# Fitting a minibinder to the helical face of an Hpt domain

How does a small protein cover an oily patch that is bordered by charges? That was the problem posed by this Hpt domain-containing protein from Microcoleaceae. Its largely helical site placed leucine, methionine and phenylalanine beside arginine, lysine and asparagine, whose polar groups are costly to take out of water without a partner.

Target sequence: MNETPLDLERLNAISQGKVAFQQRLVQMFVKNAQPGLEQIRFALQVQDFLTIEQQAHRIRGASANVGVFMMPEVAAQLERQAREKTLEGATERLEALEDQLEKVKDFLENWVL

Starting binder, 63 residues: MTEEEVKDYPPDEQAIAFYIFADNDEEIEFLKRWFEKNKDKLSEDVREFLEFFFKEYEKRKAQ

Predicted structure:
């Protein structure tokens, strides 16, 4: 069973192995991704495709940069749906992103320097 | 990521947010300009990280 949502090889590469700095990067990602996902949830309710596309795009890029394994692909799918104005399965994709963010938060809580 | 969104963050956190959410050359060039104006406010760890990142970024651009 894969227990880590984070690509630690990538985090080590960008942080030159400084684990405390990796934690700061991931903490900042979570702090900003959480409101981004909340914005997507609201935007789905009112079919605000532009907001969905913009927020999904930001989450895709940031999650790829930090190395959250599952989030870039799912966020890219949601971004494409918004661009095409098709929302079938969008709630499920949002829920997958939310689940992955919770796994990142759990990992942070148990992360030992 | 906009300056307004992070205006209440400490300088180190502003820098980290801009780095994480920079998605294209324009946003990285913004981060460079922001860094030059604000680097005296940053901790040594964050300054060294960004200097290393900019050095690597310029090498990738030159390829």
């Amino acid at each position: 069973m894969n227990e880590t949502p984070l690509d630690l090889e990538r985090l080590n590469a960008i942080s030159q192995g400084k684990v405390a700095f990796q934690q700061r990067l991931v903490q900042m990602f979570v702090k900003n991704a959480q409101p981004g996902l909340e914005q997507i949830r609201f935007a789905l309710q009112v079919q605000d495709f532009l907001t969905i596309e913009q927020q999904a795009h930001r989450i895709r890029g940031a999650s790829a940069n930090v190395g959250v394994f599952m989030m870039p692909e799912v966020a890219a799918q949601l971004e494409r749906q918004a661009r095409e104005k098709t929302l079938e399965g969008a709630t499920e994709r949002l829920e997958a992103l939310e689940d992955q963010l919770e796994k990142v938060k759990d990992f942070l809580e148990n992360w030992v320097l | 990521m906009t300056e307004e969104e992070v205006k209440d963050y400490p300088p180190d956190e502003q820098a980290i947010a801009f780095y994480i959410f920079a998605d294209n050359d324009e946003e990285i060039e913004f981060l460079k300009r922001w860094f030059e104006k604000n680097k005296d406010k940053l901790s040594e760890d964050v300054r060294e990280f960004l200097e290393f990142f900019f050095k690597e970024y310029e090498k990738r651009k030159a390829q």

Every structure and outcome described here was computed, and none was measured.

In the starting model, the binder's first helix laid Ile16 and Ile20 against the target's Leu25 and Met28, while its third helix brought Phe49 to the target's Phe21. Around them, binder carboxylates paired with the target's Lys18, Arg24, Arg58 and Arg60. Each mutant was compared with its parent, the best design up to that point.

## Y9F, I20G and E48G

The first mutant combined Y9F, I20G and E48G, and it was a far poorer predicted binder. No reliable bound arrangement emerged. In the parent, Tyr9 had hydrogen-bonded to the target's Asn32, Ile20 had rested on its Leu25, Met28, Ala62 and Val66, and Glu48 had paired with its Lys18. A hydroxyl, a hydrophobic side chain and a charge vanished together, so none could be blamed alone.

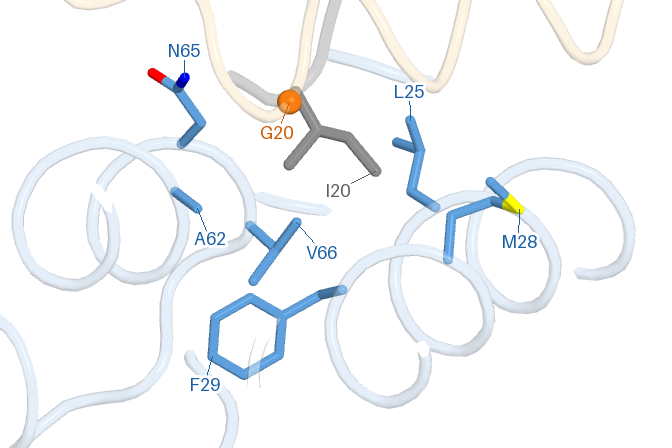
I20G is shown beside target Leu25, Met28, Phe29, Ala62, Asn65 and Val66, with the old side chain gray, the new one orange and target residues blue. Dashes in these pictures mark polar contacts in a single prediction; only those that persist from model to model count as bonds in the text.

## E27Q

E27Q left the modelled interface about as good as before. Position 27, in the binder's second helix, made no lasting contact with the target as either acid or amide. Elsewhere, binder Asp23 lost its salt bridge to target Arg60, at little apparent cost. The starting design remained the parent.

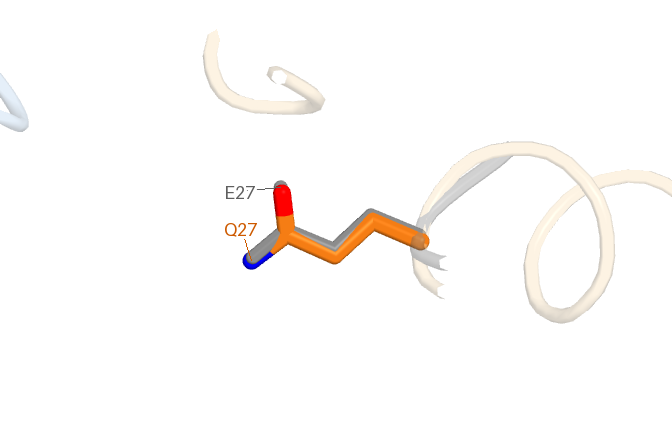
E27Q is shown with no target residue near enough to be drawn.

## Y19W

With Y19W, in the first helix, the modelled interface improved. Tyrosine had touched the target's Leu25 and Asn65. Tryptophan kept those contacts and the backbone hydrogen bond to Asn65, gave up a side-chain hydrogen bond to it, and reached target Ile14. Neighbouring contacts shifted, with binder Ala22 gaining a backbone hydrogen bond to Asn65. The broader ring probably covered enough hydrophobic surface to outweigh the lost hydroxyl. This mutant became the parent.

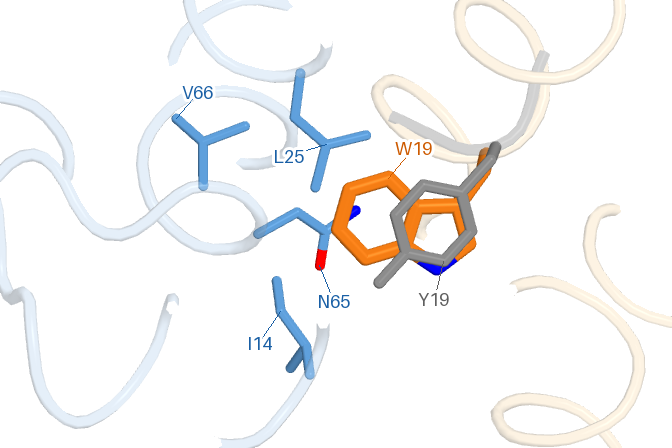
Y19W is shown with target Ile14, Leu25, Asn65 and Val66.

## M1L, E5D and D45Y

Together, M1L, E5D and D45Y were expected to reduce affinity sharply. Leu1 touched target Asn32, as methionine had. Asp5, one carbon shorter than glutamate, no longer paired with target Arg58. Tyr45, in the third helix, kept a contact with target Phe21 and added one with Lys18, but the salt bridge from binder Glu48 to that lysine disappeared. The lost ion pairs offered a plausible explanation, although no substitution was isolated. The parent stayed.

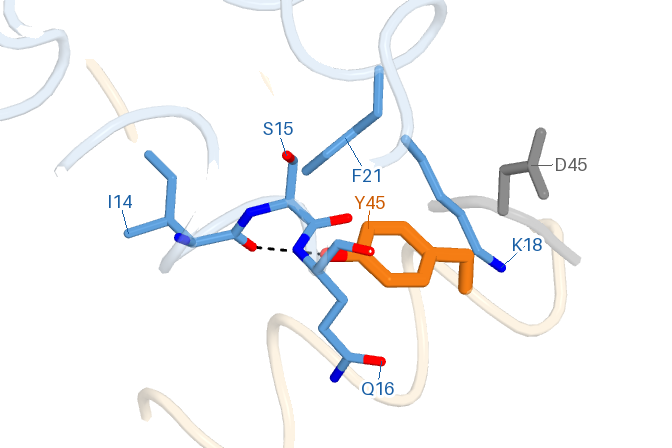
D45Y is shown with target Ile14, Ser15, Gln16, Lys18 and Phe21.

## D12Y, E13K and V46L

The modelled interface deteriorated severely under D12Y, E13K and V46L, leaving no dependable pose. The parent's Asp12 and Glu13, in the first helix, had paired with target Arg24 and Lys31 respectively, while its Val46 only grazed the target. Removing both acids and adding a lysine probably suited this positive edge badly, but the bulkier Leu46 could also have contributed.

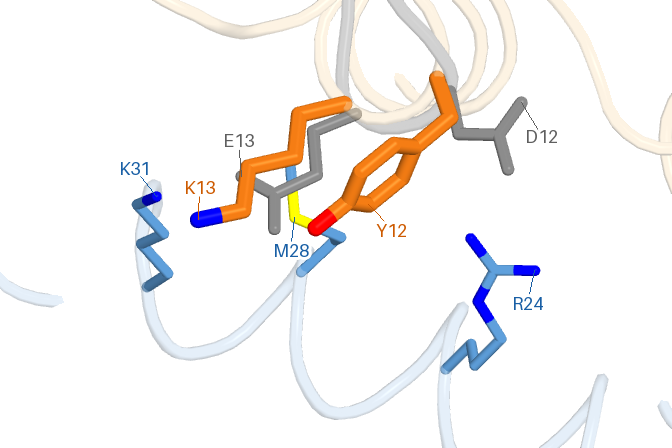
E13K and D12Y are shown near target Arg24, Met28 and Lys31, with the mutant laid onto the parent's pose.

## D12K

D12K alone gave a much poorer predicted binder. Where aspartate had formed a salt bridge with target Arg24, the substitution put a like charge, and the complex could not be modelled with confidence. Repulsion was a reasonable suspect. So was simple loss of the acid, which this mutant shared with the one carrying Tyr12.

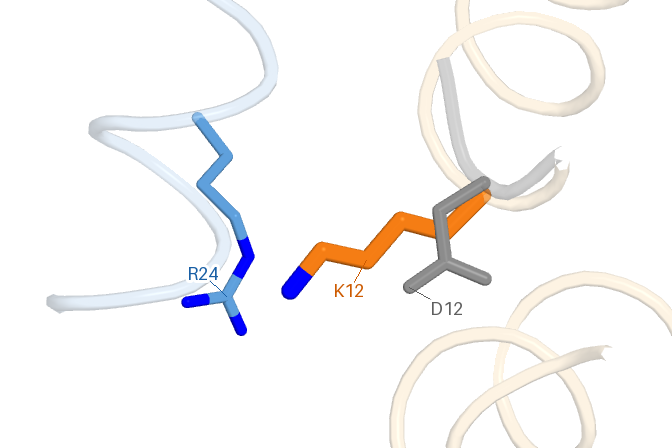
D12K is shown with target Arg24.

## F21P

Next came F21P, which was expected to reduce affinity greatly. The binder's own Phe21, at the end of its first helix, had lain against target Asn32, Arg58 and Ala62. Proline merely brushed that region, and binder Glu5 and Tyr9 lost their polar links to Arg58 and Asn32. Proline offers little surface and lacks the amide hydrogen that a helix uses, so both packing and backbone geometry may have suffered.

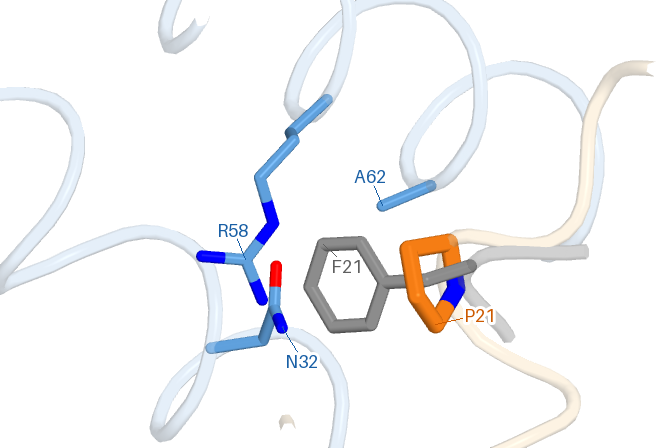
F21P is shown with target Asn32, Arg58 and Ala62.

## F49L

After F49L, the modelled interface deteriorated markedly. Leucine in the third helix still touched the same target residues as phenylalanine: Ile14, Phe21 and Leu25. Elsewhere, contacts were both gained and lost, with binder Ile16 leaving target Phe21. The contacts alone did not explain so large a drop, though a flat aromatic ring may have filled the space more closely than a smaller, branched chain.

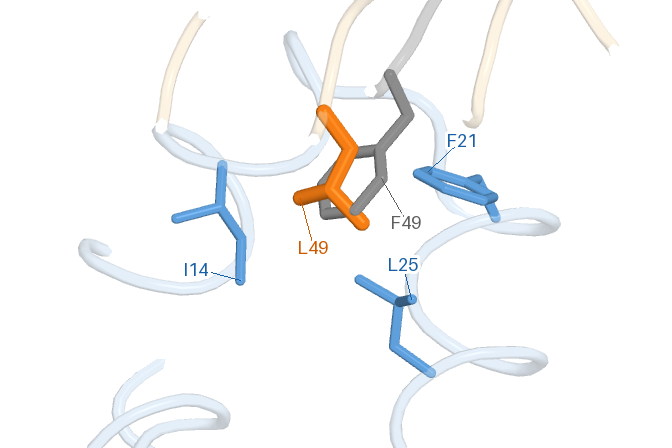
F49L is shown with target Ile14, Phe21 and Leu25.

## A17D

The A17D mutant was a poorer predicted binder. Alanine, in the first helix, had lightly touched target Met28. Aspartate made a new hydrogen bond to target Asn32, but binder Met1 lost contact with that asparagine, and Tyr9 came away from target Met28 and Lys31. The new bond apparently did not repay the disturbed packing and the cost of a charge beside methionine.

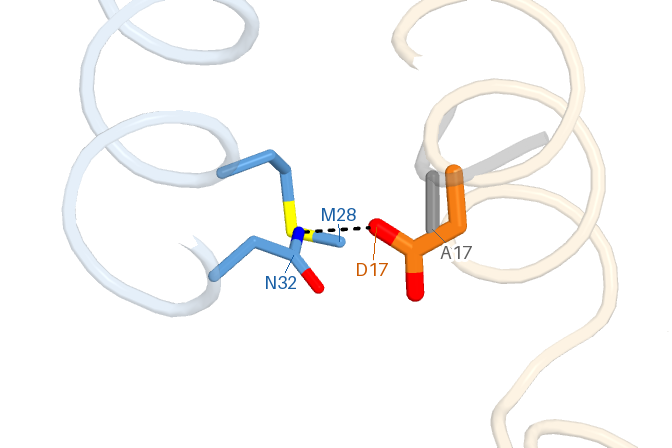
A17D is shown with target Met28 and Asn32.

## S43T

S43T made no appreciable difference to predicted affinity. Serine and threonine, in the binder loop before the third helix, both just skimmed target Arg24. The added methyl group seemed to find nothing useful to do, and the Y19W design remained the parent.

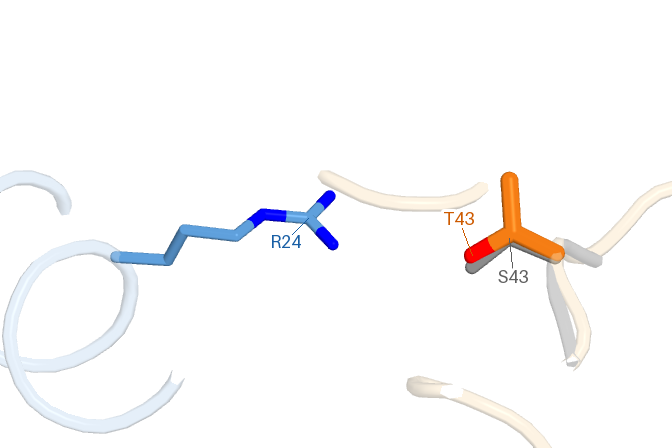
S43T is shown with target Arg24.

## M1Q, Y9Q and I20R

Combining M1Q, Y9Q and I20R produced a far poorer predicted binder. It had no trustworthy pose. In the parent, Met1 had touched target Asn32, Tyr9 had lain on Met28 and Lys31, and Ile20 had sat among Met28, Phe29 and Ala62. Arginine in that nonpolar hollow was chemically suspect, but the glutamines also removed packing surface, and their effects could not be separated.

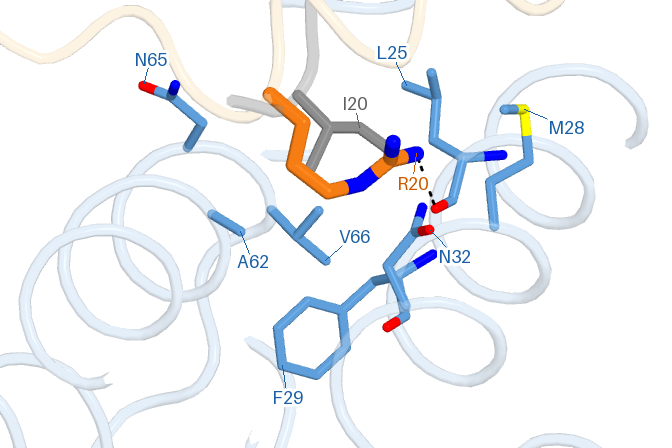
I20R is shown with target Leu25, Met28, Phe29, Asn32, Ala62, Asn65 and Val66.

## E5W

The substitution E5W was expected to reduce affinity. Glutamate, in the binder's opening loop, had formed a salt bridge with target Arg58, whereas tryptophan settled against target Asn32. A ring beside a polar amide was apparently a poor exchange for an ion pair. The earlier mutant carrying Asp5 had lost the same bridge, suggesting that reach mattered as well as charge.

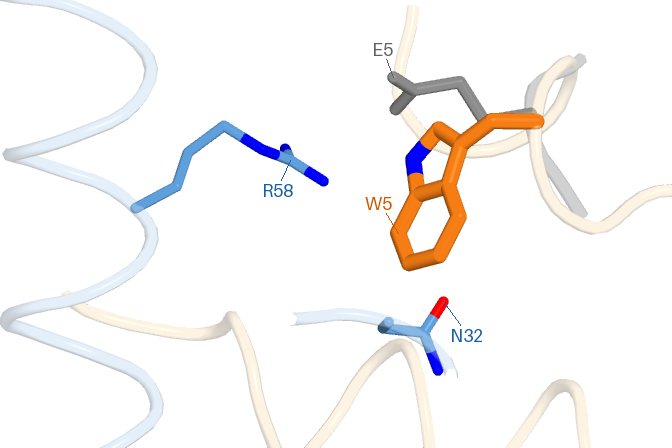
E5W is shown with target Asn32 and Arg58.

## E13Q

When E13Q was introduced, the modelled interface deteriorated greatly. Glutamine preserved the contact with target Met28 but could not form glutamate's salt bridge to Lys31. Some packing was gained nearby, while binder Ala22 and Asp23 lost their links to target Asn65 and Arg60. Because the two side chains are nearly the same shape, the result pointed to the charge, in keeping with the earlier mutant carrying Lys13.

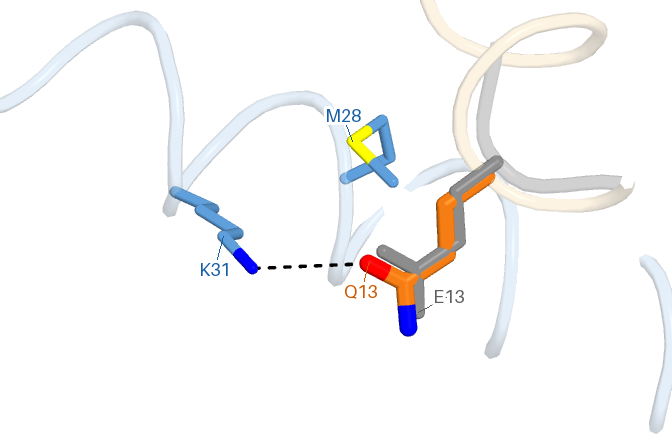
E13Q is shown with target Met28 and Lys31.

## P10A, V46A and E56K

The mutant with P10A, V46A and E56K was a better predicted binder. Loop position 10 stayed clear of the target. In the third helix, Ala46 sat against target Phe21, which valine had only grazed, and Lys56 came just within reach of target Ala13 and Ile14.

Meanwhile, binder Asp12 and Ile16 gained packing against target Arg24, and Glu13 switched its salt bridge from Lys31 to that arginine. Binder Met1 and Tyr9 lost their links to target Asn32. A smaller residue at 46 may have let the helix settle closer, but the gain belonged to the set. All three substitutions were carried forward.

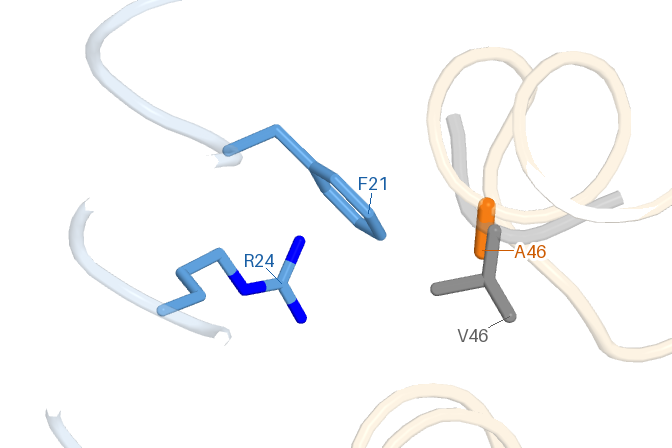
V46A is shown with target Phe21 and Arg24.

## I20V

I20V was expected to enhance affinity. Valine retained isoleucine's contacts with target Met28, Phe29, Ala62 and Val66, kept the backbone hydrogen bond to Asn65, and added Leu25. Losing one carbon perhaps let the first helix seat more snugly. The mutants carrying glycine or arginine here, though confounded by other substitutions, were consistent with a need for compact hydrophobic bulk. This design became the parent.

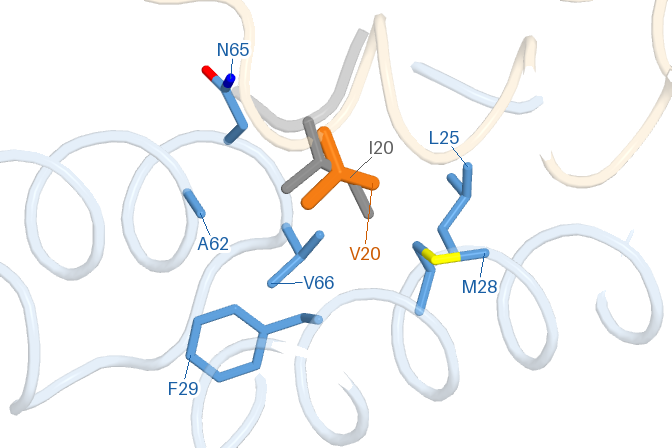
I20V is shown with target Leu25, Met28, Phe29, Ala62, Asn65 and Val66.

## A17I

A17I made a much poorer predicted binder. Isoleucine touched target Met28, as alanine had, but binder Val20 lost its contact with target Leu25. The larger side chain may have propped the helix away from the surface. Since both a polar and a nonpolar replacement had fared worse than alanine, limited room was the simplest reading.

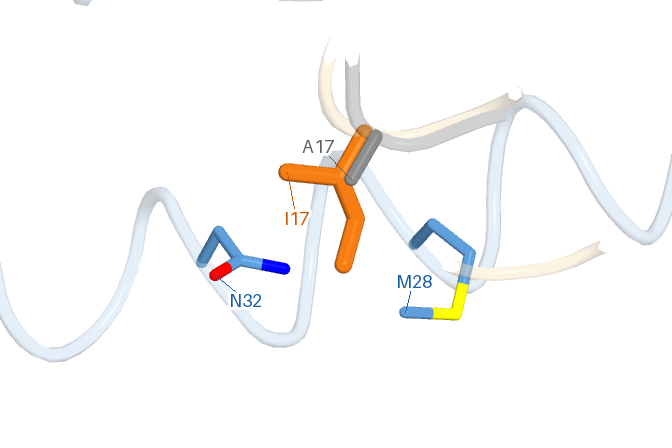
A17I is shown with target Met28 and Asn32.

## F49L on the Val20 parent

Repeated on this parent, F49L was again expected to reduce affinity substantially. Phenylalanine had by now spanned target Ile14, Ser15, Phe21 and Leu25, while leucine reached only Ile14 and Phe21. Binder Val20, Ala46 and Phe52 also lost contacts with that hydrophobic surface. The ring seemed to support the packing of its neighbours as well as its own, and it was retained.

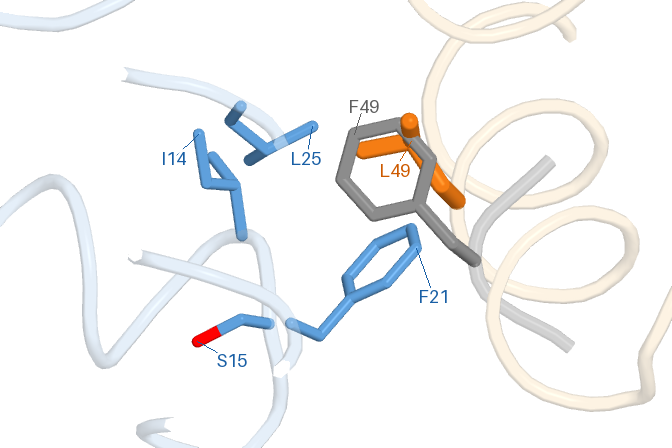
F49L is shown with target Ile14, Ser15, Phe21 and Leu25.

## The resulting design

The best design carried P10A, Y19W, I20V, V46A and E56K. It was a far better predicted binder than the starting protein, and its interface was modelled with confidence.

Final sequence: MTEEEVKDYAPDEQAIAFWVFADNDEEIEFLKRWFEKNKDKLSEDAREFLEFFFKKYEKRKAQ

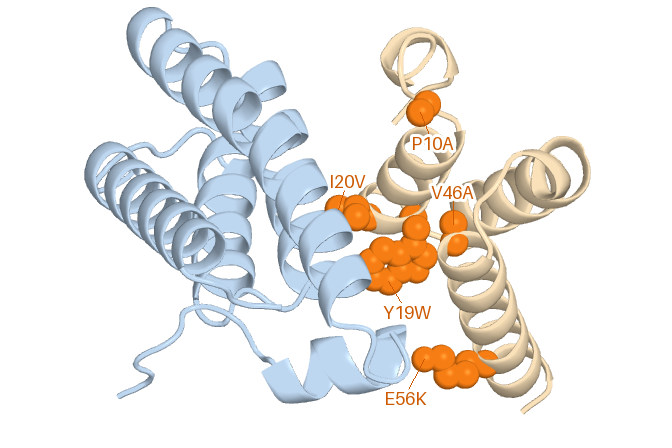
The final complex is shown with the target pale blue, the binder pale orange and the side chains that differ from the start as orange spheres.

## What this target wants from a binder

The predictions favored a closely fitted hydrophobic centre. Binder Ile16 and a compact Val20 covered the region around target Leu25 and Met28, with a small alanine beside them at 17. Broad rings suited the flanks: binder Trp19 and Phe49 towards target Ile14 and Leu25, and binder Phe21 towards target Asn32, Arg58 and Ala62. The binder's backbone at 19, 20 and 22 hydrogen-bonded to target Asn65.

At the rim, the predictions favored acids, especially binder Asp12 and Glu13 near target Arg24, and Glu5 reaching target Arg58. Binder Asp23 also paired with target Arg60, and Asp45 and Glu48 with target Lys18, although those acids were never substituted alone.

The changes to avoid, by these predictions, were removing the negative charge at binder positions 5, 12 or 13, enlarging position 17, placing proline at 21 and trading the ring at 49 for leucine.